# Reviewing a minibinder against a Listeria heme-degrading monooxygenase

The surface that this 76-residue minibinder covers on the Listeria heme-degrading monooxygenase consists of a helix, neighboring strands and nearby loops. It mixes exposed hydrocarbon with charged and polar side chains.

Target sequence, possibly one domain of the protein: MKKVFITTGTEHYLRQLMANYTGGNVTLLQNFSQSLLYQESTGEKLFQEGAEYRVLQSSGSIKGFGVVVFEYIHLRDEEIPIFLQMYQRASLHFSETPGLQSTKLTKAMNMNKFLIISFWDSEVFFHDWKKSPLSKEITNIMRKNNTQSGFSHEDIYHYPEFSHDAK

Starting binder: MSLDEYLDRLERIHEEGPKGFSAAEEVMDAIAEKYGGDNEDEVLLQLMFMWAEAMEKGDFKEFRRKAVELLERVAR

Predicted structure:
Amino acid sequence: MKKVFITTGTEHYLRQLMANYTGGNVTLLQNFSQSLLYQESTGEKLFQEGAEYRVLQSSGSIKGFGVVVFEYIHLRDEEIPIFLQMYQRASLHFSETPGLQSTKLTKAMNMNKFLIISFWDSEVFFHDWKKSPLSKEITNIMRKNNTQSGFSHEDIYHYPEFSHDAK
Amino acid sequence: MSLDEYLDRLERIHEEGPKGFSAAEEVMDAIAEKYGGDNEDEVLLQLMFMWAEAMEKGDFKEFRRKAVELLERVAR
Repeated sequence: MKKVFITTGTEHYLRQLMANYTGGNVTLLQNFSQSLLYQESTGEKLFQEGAEYRVLQSSGSIKGFGVVVFEYIHLRDEEIPIFLQMYQRASLHFSETPGLQSTKLTKAMNMNKFLIISFWDSEVFFHDWKKSPLSKEITNIMRKNNTQSGFSHEDIYHYPEFSHDAK
Repeated sequence: MSLDEYLDRLERIHEEGPKGFSAAEEVMDAIAEKYGGDNEDEVLLQLMFMWAEAMEKGDFKEFRRKAVELLERVAR
């Protein structure tokens, strides 16, 4: 089962965690408020604290630059079939979406919480996608509980300016 | 538990309506783990989207047929 593990914290703390880790597929991301470690794995998570998400669908390829958008979506059981059908319809267009590198649909373990993780060449491309009818259909489902915080929100992260050394 | 027993459980959940997604997910996850082999993630994804379609159309017979076909193909 492929999973994504997400841990947030200060850049200093997370770089110490990375320094003690010898496996692959760990990425440091940053925004104005905090840093985030992103890990893909089929094994155990490497961070004691953090959110664990099962990957339901993945498309495209991560390029290692640009921005990464995290869309956190809380749904009731009865809303999930409609959401999945809308996501599937939108996913048919991902390969033709300007600036989109990769998109992952994930679900939290033991919770009705979805996380869409999308990788973009720049923030401008993501904002242009947000204007599309398909993106708006997904966003409207996210807001049916009429709560702006705590249930559905998006966070945008950037890669550090310097790539990790080779050896 | 056999595949037919898992599918019978899913049918009961389907008959009880759309609020049963979490229960259905547990069963679909067990099916994918037991019968999916190297294709566990793909099997689970297809079952979940097929479940969503079955709930929309009220048609569990089509879900059952597709699930058996999927798992027979994966077993080859």

Binder helix 2 faced target Asp77, Arg54 and Lys107, while helix 3 ran from the target's N-terminus across Leu56 to Pro81, Leu84 and Gln88. All structures were modeled, and the effects on binding are computed estimates that no experiment has checked.

## 1. G37E

G37E was predicted to be tolerated, and the starting sequence remained the working design. Neither glycine nor glutamate at this binder loop position made steady contact with the target, so the added charge had no evident partner.

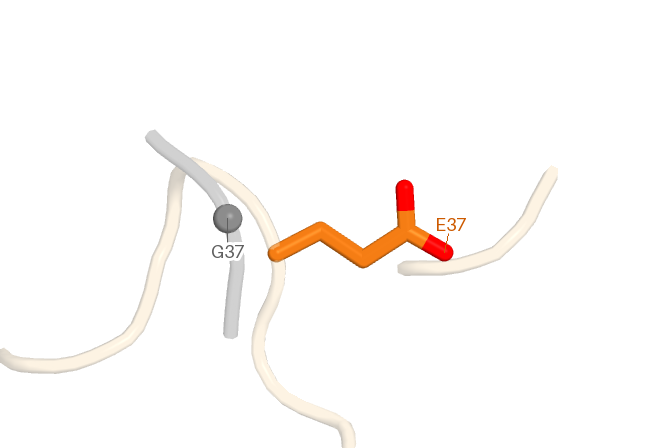
G37E is shown with no target residue near enough to draw; close-ups color the old side chain gray, the new one orange and target residues blue. Here and below, any dashes link polar atoms that lie close in one sampled model; some don't hold up in repeat predictions, and the text doesn't count them.

## 2. E25R + E40Y + F49M

E25R + E40Y + F49M was predicted to be severely damaging and was dropped. Binder Glu25 had formed salt bridges with target Arg54 and Lys107, Phe49 had packed against Leu84 and Gln88, and Glu40 had only grazed Met1. The candidate could not be placed reliably on the target. Charge reversal and loss of the ring were both plausible causes, but this candidate did not separate them.

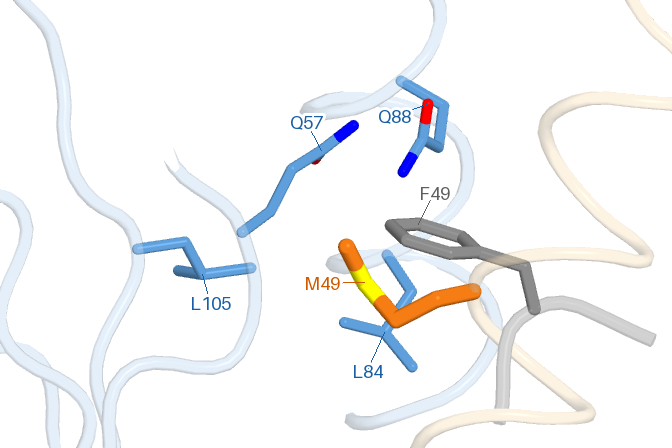
F49M is shown with target Gln57, Leu84, Gln88 and Leu105.

## 3. E40N

E40N left predicted binding about the same and was not kept. Binder position 40, in helix 3, lost its marginal contact with target Met1. Binder Phe21 gained packing on Pro81, while Asp41 lost its hydrogen bond to the Lys2 backbone and Met48 its packing on Leu56 and Leu84. The glutamate appeared dispensable in this background.

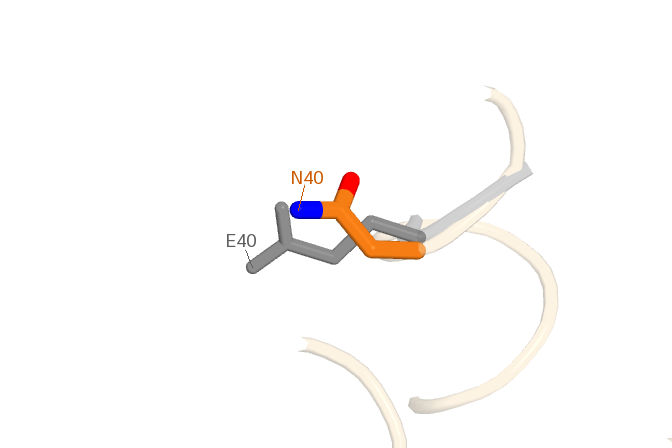
E40N is shown with the old binder laid onto the new pose and no target residue in drawing range.

## 4. E25K

The E25K candidate was predicted to bind far worse and was discarded. No dependable binding pose emerged. Lysine replaced the helix 2 carboxylate that had paired with target Arg54 and Lys107, probably turning attraction into repulsion. The same reasoning would fit the arginine in candidate 2.

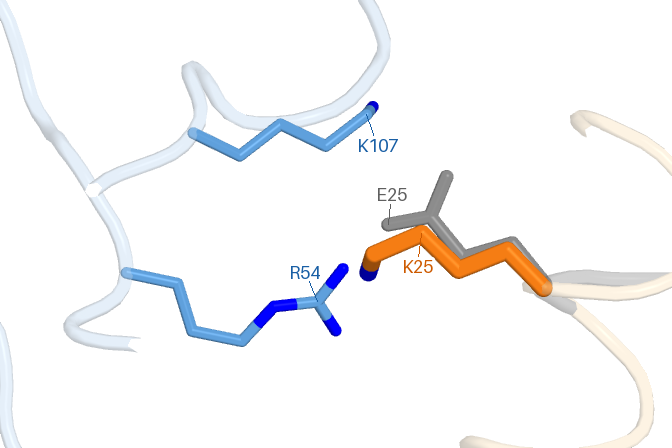
E25K is shown on the earlier design's pose beside target Arg54 and Lys107.

## 5. D41N

D41N was predicted to be strongly advantageous and became the working design. In binder helix 3, Asp41 had rested against target Met1 and hydrogen-bonded to the Lys2 backbone. Asn41 instead hydrogen-bonded to Arg54 and the Val55 backbone, and neighboring binder Glu40 gained a salt bridge with Arg54.

An amide can donate as well as accept hydrogen bonds, and it is less costly to bury than a carboxylate. Both properties may have suited the target strand. The gain came even though binder Met48 lost packing on Leu56 and Leu84.

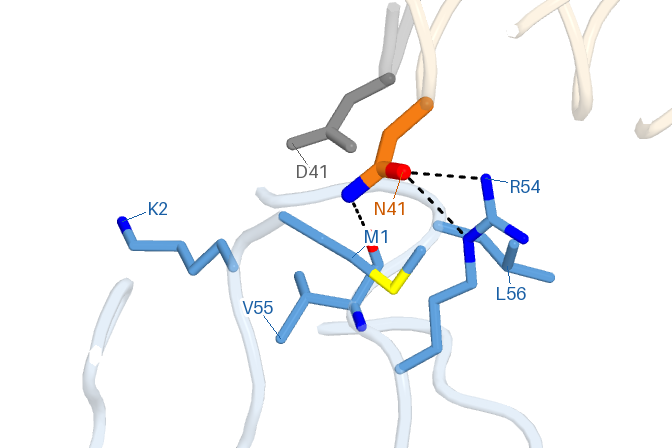
D41N is shown with target Met1, Lys2, Arg54, Val55 and Leu56.

## 6. G20Y

G20Y was roughly level by the score and was not adopted. Like the glycine in this binder loop, tyrosine only brushed target Asp77. Binder Phe21 gained packing on Pro81, but the new ring found no substantial contact of its own.

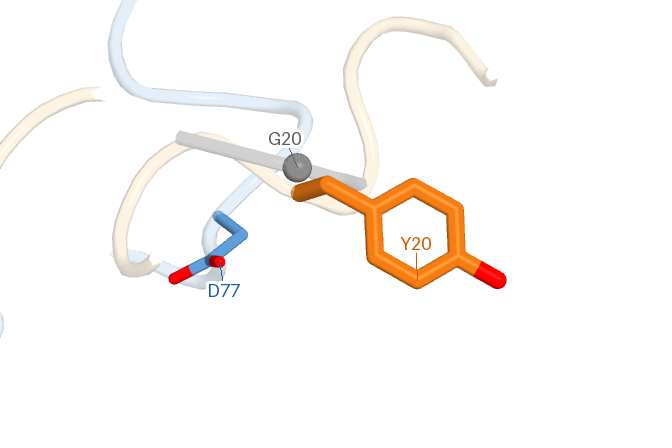
G20Y is shown beside target Asp77.

## 7. P18E

P18E was predicted to bind worse, so proline stayed. Binder Pro18 had packed against target Glu78, whereas glutamate made no lasting contact, and binder Lys19 also lost its packing on Glu78. Removing proline may have loosened the loop, and the new negative charge may have been unwelcome near an acidic stretch of the target.

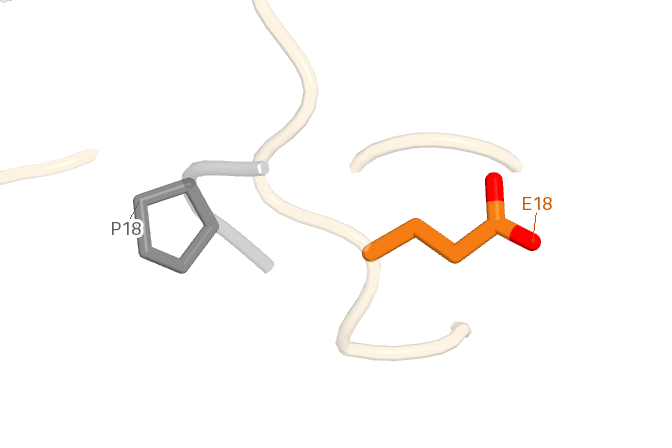
P18E is shown with the old binder laid onto the new pose and no target residue close enough to appear.

## 8. D29Y + N41W + F49N

D29Y + N41W + F49N was far inferior by the score and was set aside. The model settled on no trustworthy pose. The mutations removed binder Asp29's salt bridge with target Arg54, put a bulky indole where Asn41 had bonded to Arg54 and Val55, and replaced the ring on Leu84 and Gln88 with a small amide. Any of these could have contributed.

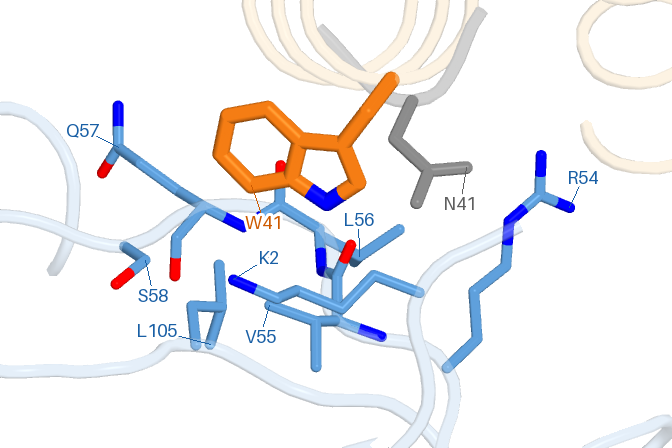
N41W is shown on the earlier design's pose with target Lys2, Arg54, Val55, Leu56, Gln57, Ser58 and Leu105.

## 9. E56R

E56R was predicted to be tolerated but was not carried forward. Binder Glu56, in helix 3, had both hydrogen-bonded to and packed against target Gln85, and arginine kept only the packing. Neither the hydrogen bond nor the sign of the charge seemed to matter much beside this neutral partner.

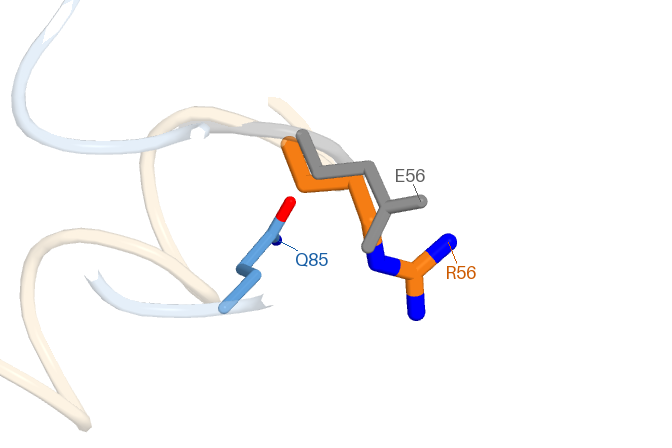
E56R is shown next to target Gln85.

## 10. M55L

M55L was superior by the score and joined the working design. Both side chains packed from binder helix 3 onto target Pro81, while binder Phe21 lost its backbone hydrogen bond to Asp77. The contacts did not explain the gain. Leucine, being branched and less flexible, may have fitted the proline ring at a lower cost in ordering.

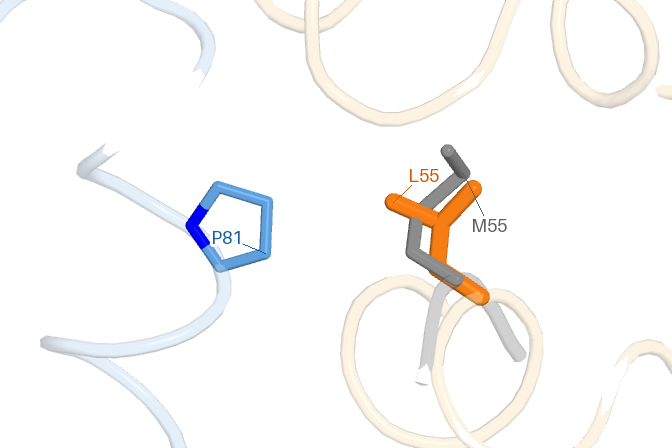
M55L is shown against target Pro81.

## 11. E40D + E42H + M48I

E40D + E42H + M48I was predicted to be very damaging and was rejected. Its placement on the target was uncertain. Binder Glu40 had paired with target Arg54, Glu42 had skimmed Leu56, and Met48 had lightly touched Leu56, Leu84 and Lys107. Aspartate's shorter reach or isoleucine's β-branching within helix 3 could have hurt, but no mutation was tested alone.

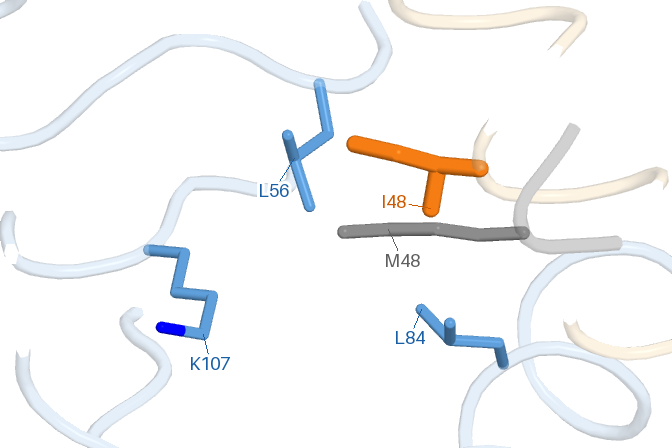
M48I is shown with target Leu56, Leu84 and Lys107.

## 12. E56D

E56D made little difference to predicted binding, and glutamate was retained. The shorter aspartate still packed on target Gln85 but lost the hydrogen bond. As with arginine, the result suggested that this bond contributed little.

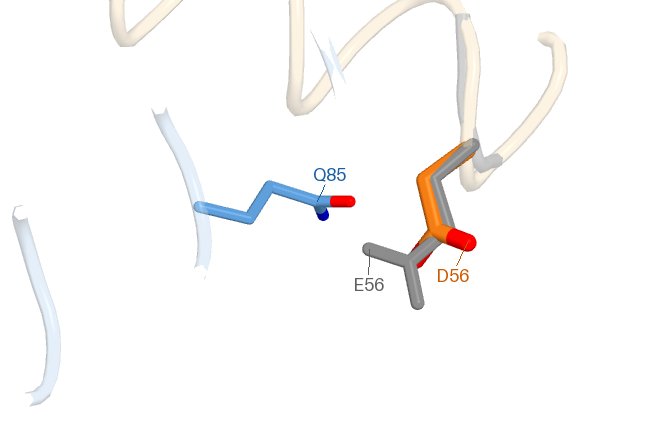
E56D is shown beside target Gln85.

## 13. K19H + D29S + L44W

The K19H + D29S + L44W candidate was predicted to bind much worse and was not kept. Binder His19 added a hydrogen bond to target Glu78, Phe21 regained its backbone bond to Asp77, and Trp44 packed on Arg54 and Leu56 as leucine had.

However, Ser29 could not replace the salt bridge to Arg54, and binder Asn41 lost its contacts with Arg54 and the Lys2 backbone. Disruption around Arg54, through lost charge or tryptophan's bulk, was a likely explanation.

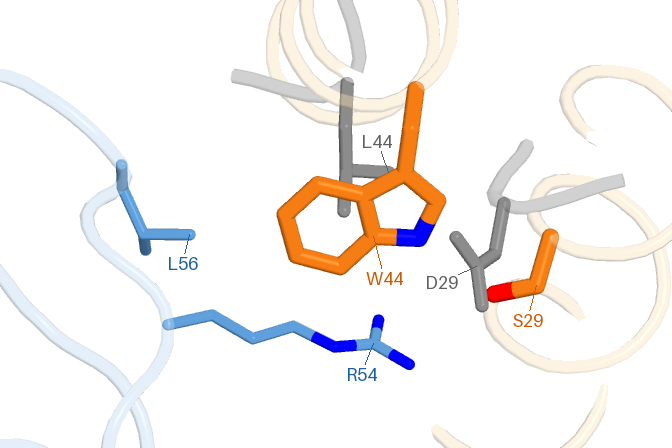
L44W and D29S are shown with target Arg54 and Leu56.

## 14. G20Y

G20Y, now in a binder carrying Leu55, was far inferior by the score and was again left out. Tyr20 packed on target Asp77, it and Phe21 made backbone hydrogen bonds to that residue, and binder Ala52 gained packing on Leu84. Meanwhile, binder Pro18 and Lys19 came away from Glu78, and Phe21 from Leu84.

The loop seemed to have shifted at the expense of its existing packing. Since the same mutation was neutral in candidate 6, its effect appeared to depend on the background or the modeled pose.

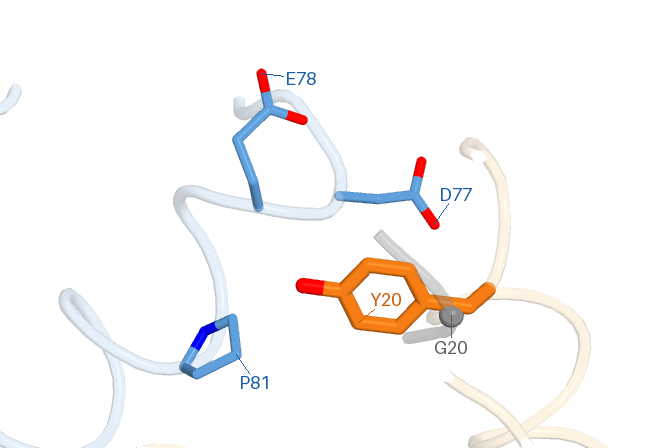
G20Y is shown with target Asp77, Glu78 and Pro81.

## 15. E15K + F49Y + E62M

E15K + F49Y + E62M was predicted to be advantageous, and all three mutations entered the working design. Binder positions 15 and 62, in helices 1 and 4, had no steady target contact before or after. Tyr49 packed on target Leu84 and Gln88 just as phenylalanine had. Its hydroxyl might suit this partly polar surface, but the contacts did not account for the gain, and no single mutation could be credited.

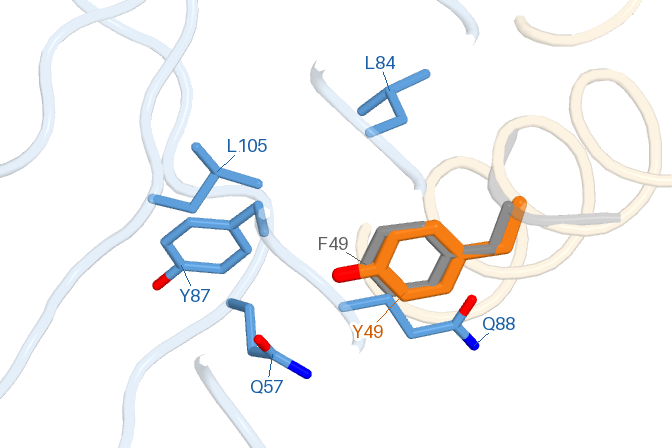
F49Y is shown with target Gln57, Leu84, Tyr87, Gln88 and Leu105.

## 16. Y49M

Y49M was predicted to be severely damaging, so tyrosine stayed. Binder Met49 still packed on target Leu84 and Gln88 and also reached Gln85. A flexible chain apparently could not substitute for the broad, rigid face of a ring. That reading was consistent with candidates 2 and 8, which also lacked an aromatic residue here.

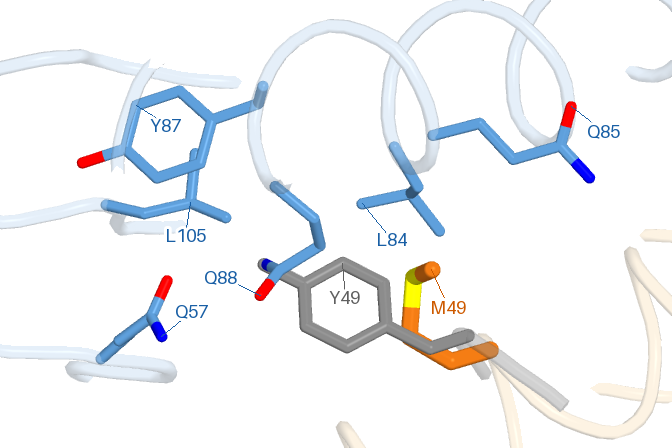
Y49M is shown with target Gln57, Leu84, Gln85, Tyr87, Gln88 and Leu105.

## 17. Y6L + A23E + R76Q

Y6L + A23E + R76Q scored about even with the working design and was not adopted. These binder positions, in helix 1, helix 2 and the C-terminus, made no persistent target contact with either set of side chains, which fitted the neutral result.

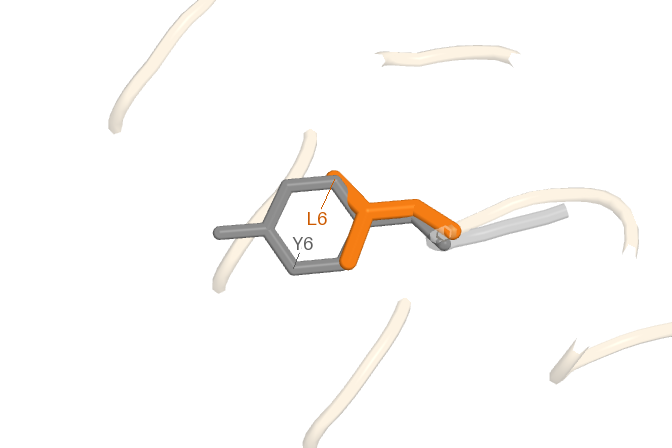
Y6L is shown with no target residue near enough to draw.

## The final design and the target's preferences

The best design was candidate 15, carrying E15K + D41N + F49Y + M55L + E62M. It had a confidently modeled interface and was predicted to bind far better than the starting binder.

Final binder: MSLDEYLDRLERIHKEGPKGFSAAEEVMDAIAEKYGGDNENEVLLQLMYMWAEALEKGDFKMFRRKAVELLERVAR

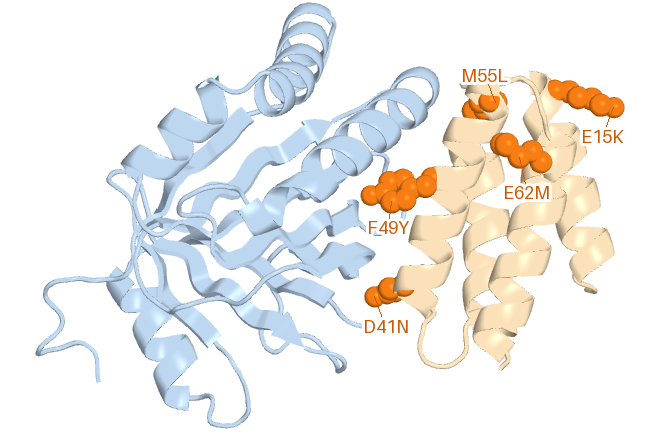
The final complex shows the target in pale blue, the binder in pale orange and the side chains that differ from the start as orange spheres.

Around target Arg54 and Lys107, the predictions favored an acidic binder face with a neutral amide at position 41. In the final model, binder Glu25 paired with Lys107, Asp29 and Glu40 paired with Arg54, and Asn41 bonded to Arg54 and the Val55 backbone.

Along the target helix, they favored an aromatic ring at binder position 49 against Leu84 and Gln88, leucine at 55 against Pro81, and proline at 18 against Glu78. Binder Phe21, Leu44, Leu45, Met48 and Ala52 supplied further nonpolar packing, and Ser22 hydrogen-bonded to Asp77 and Asn112, though none of these was varied alone. Position 56 accepted either charge.

The predictions argued against a positive charge at binder position 25, glutamate at 18, loss of the ring at 49 and combinations that disturbed the contacts around target Arg54. Tyrosine at binder position 20 was neutral at best.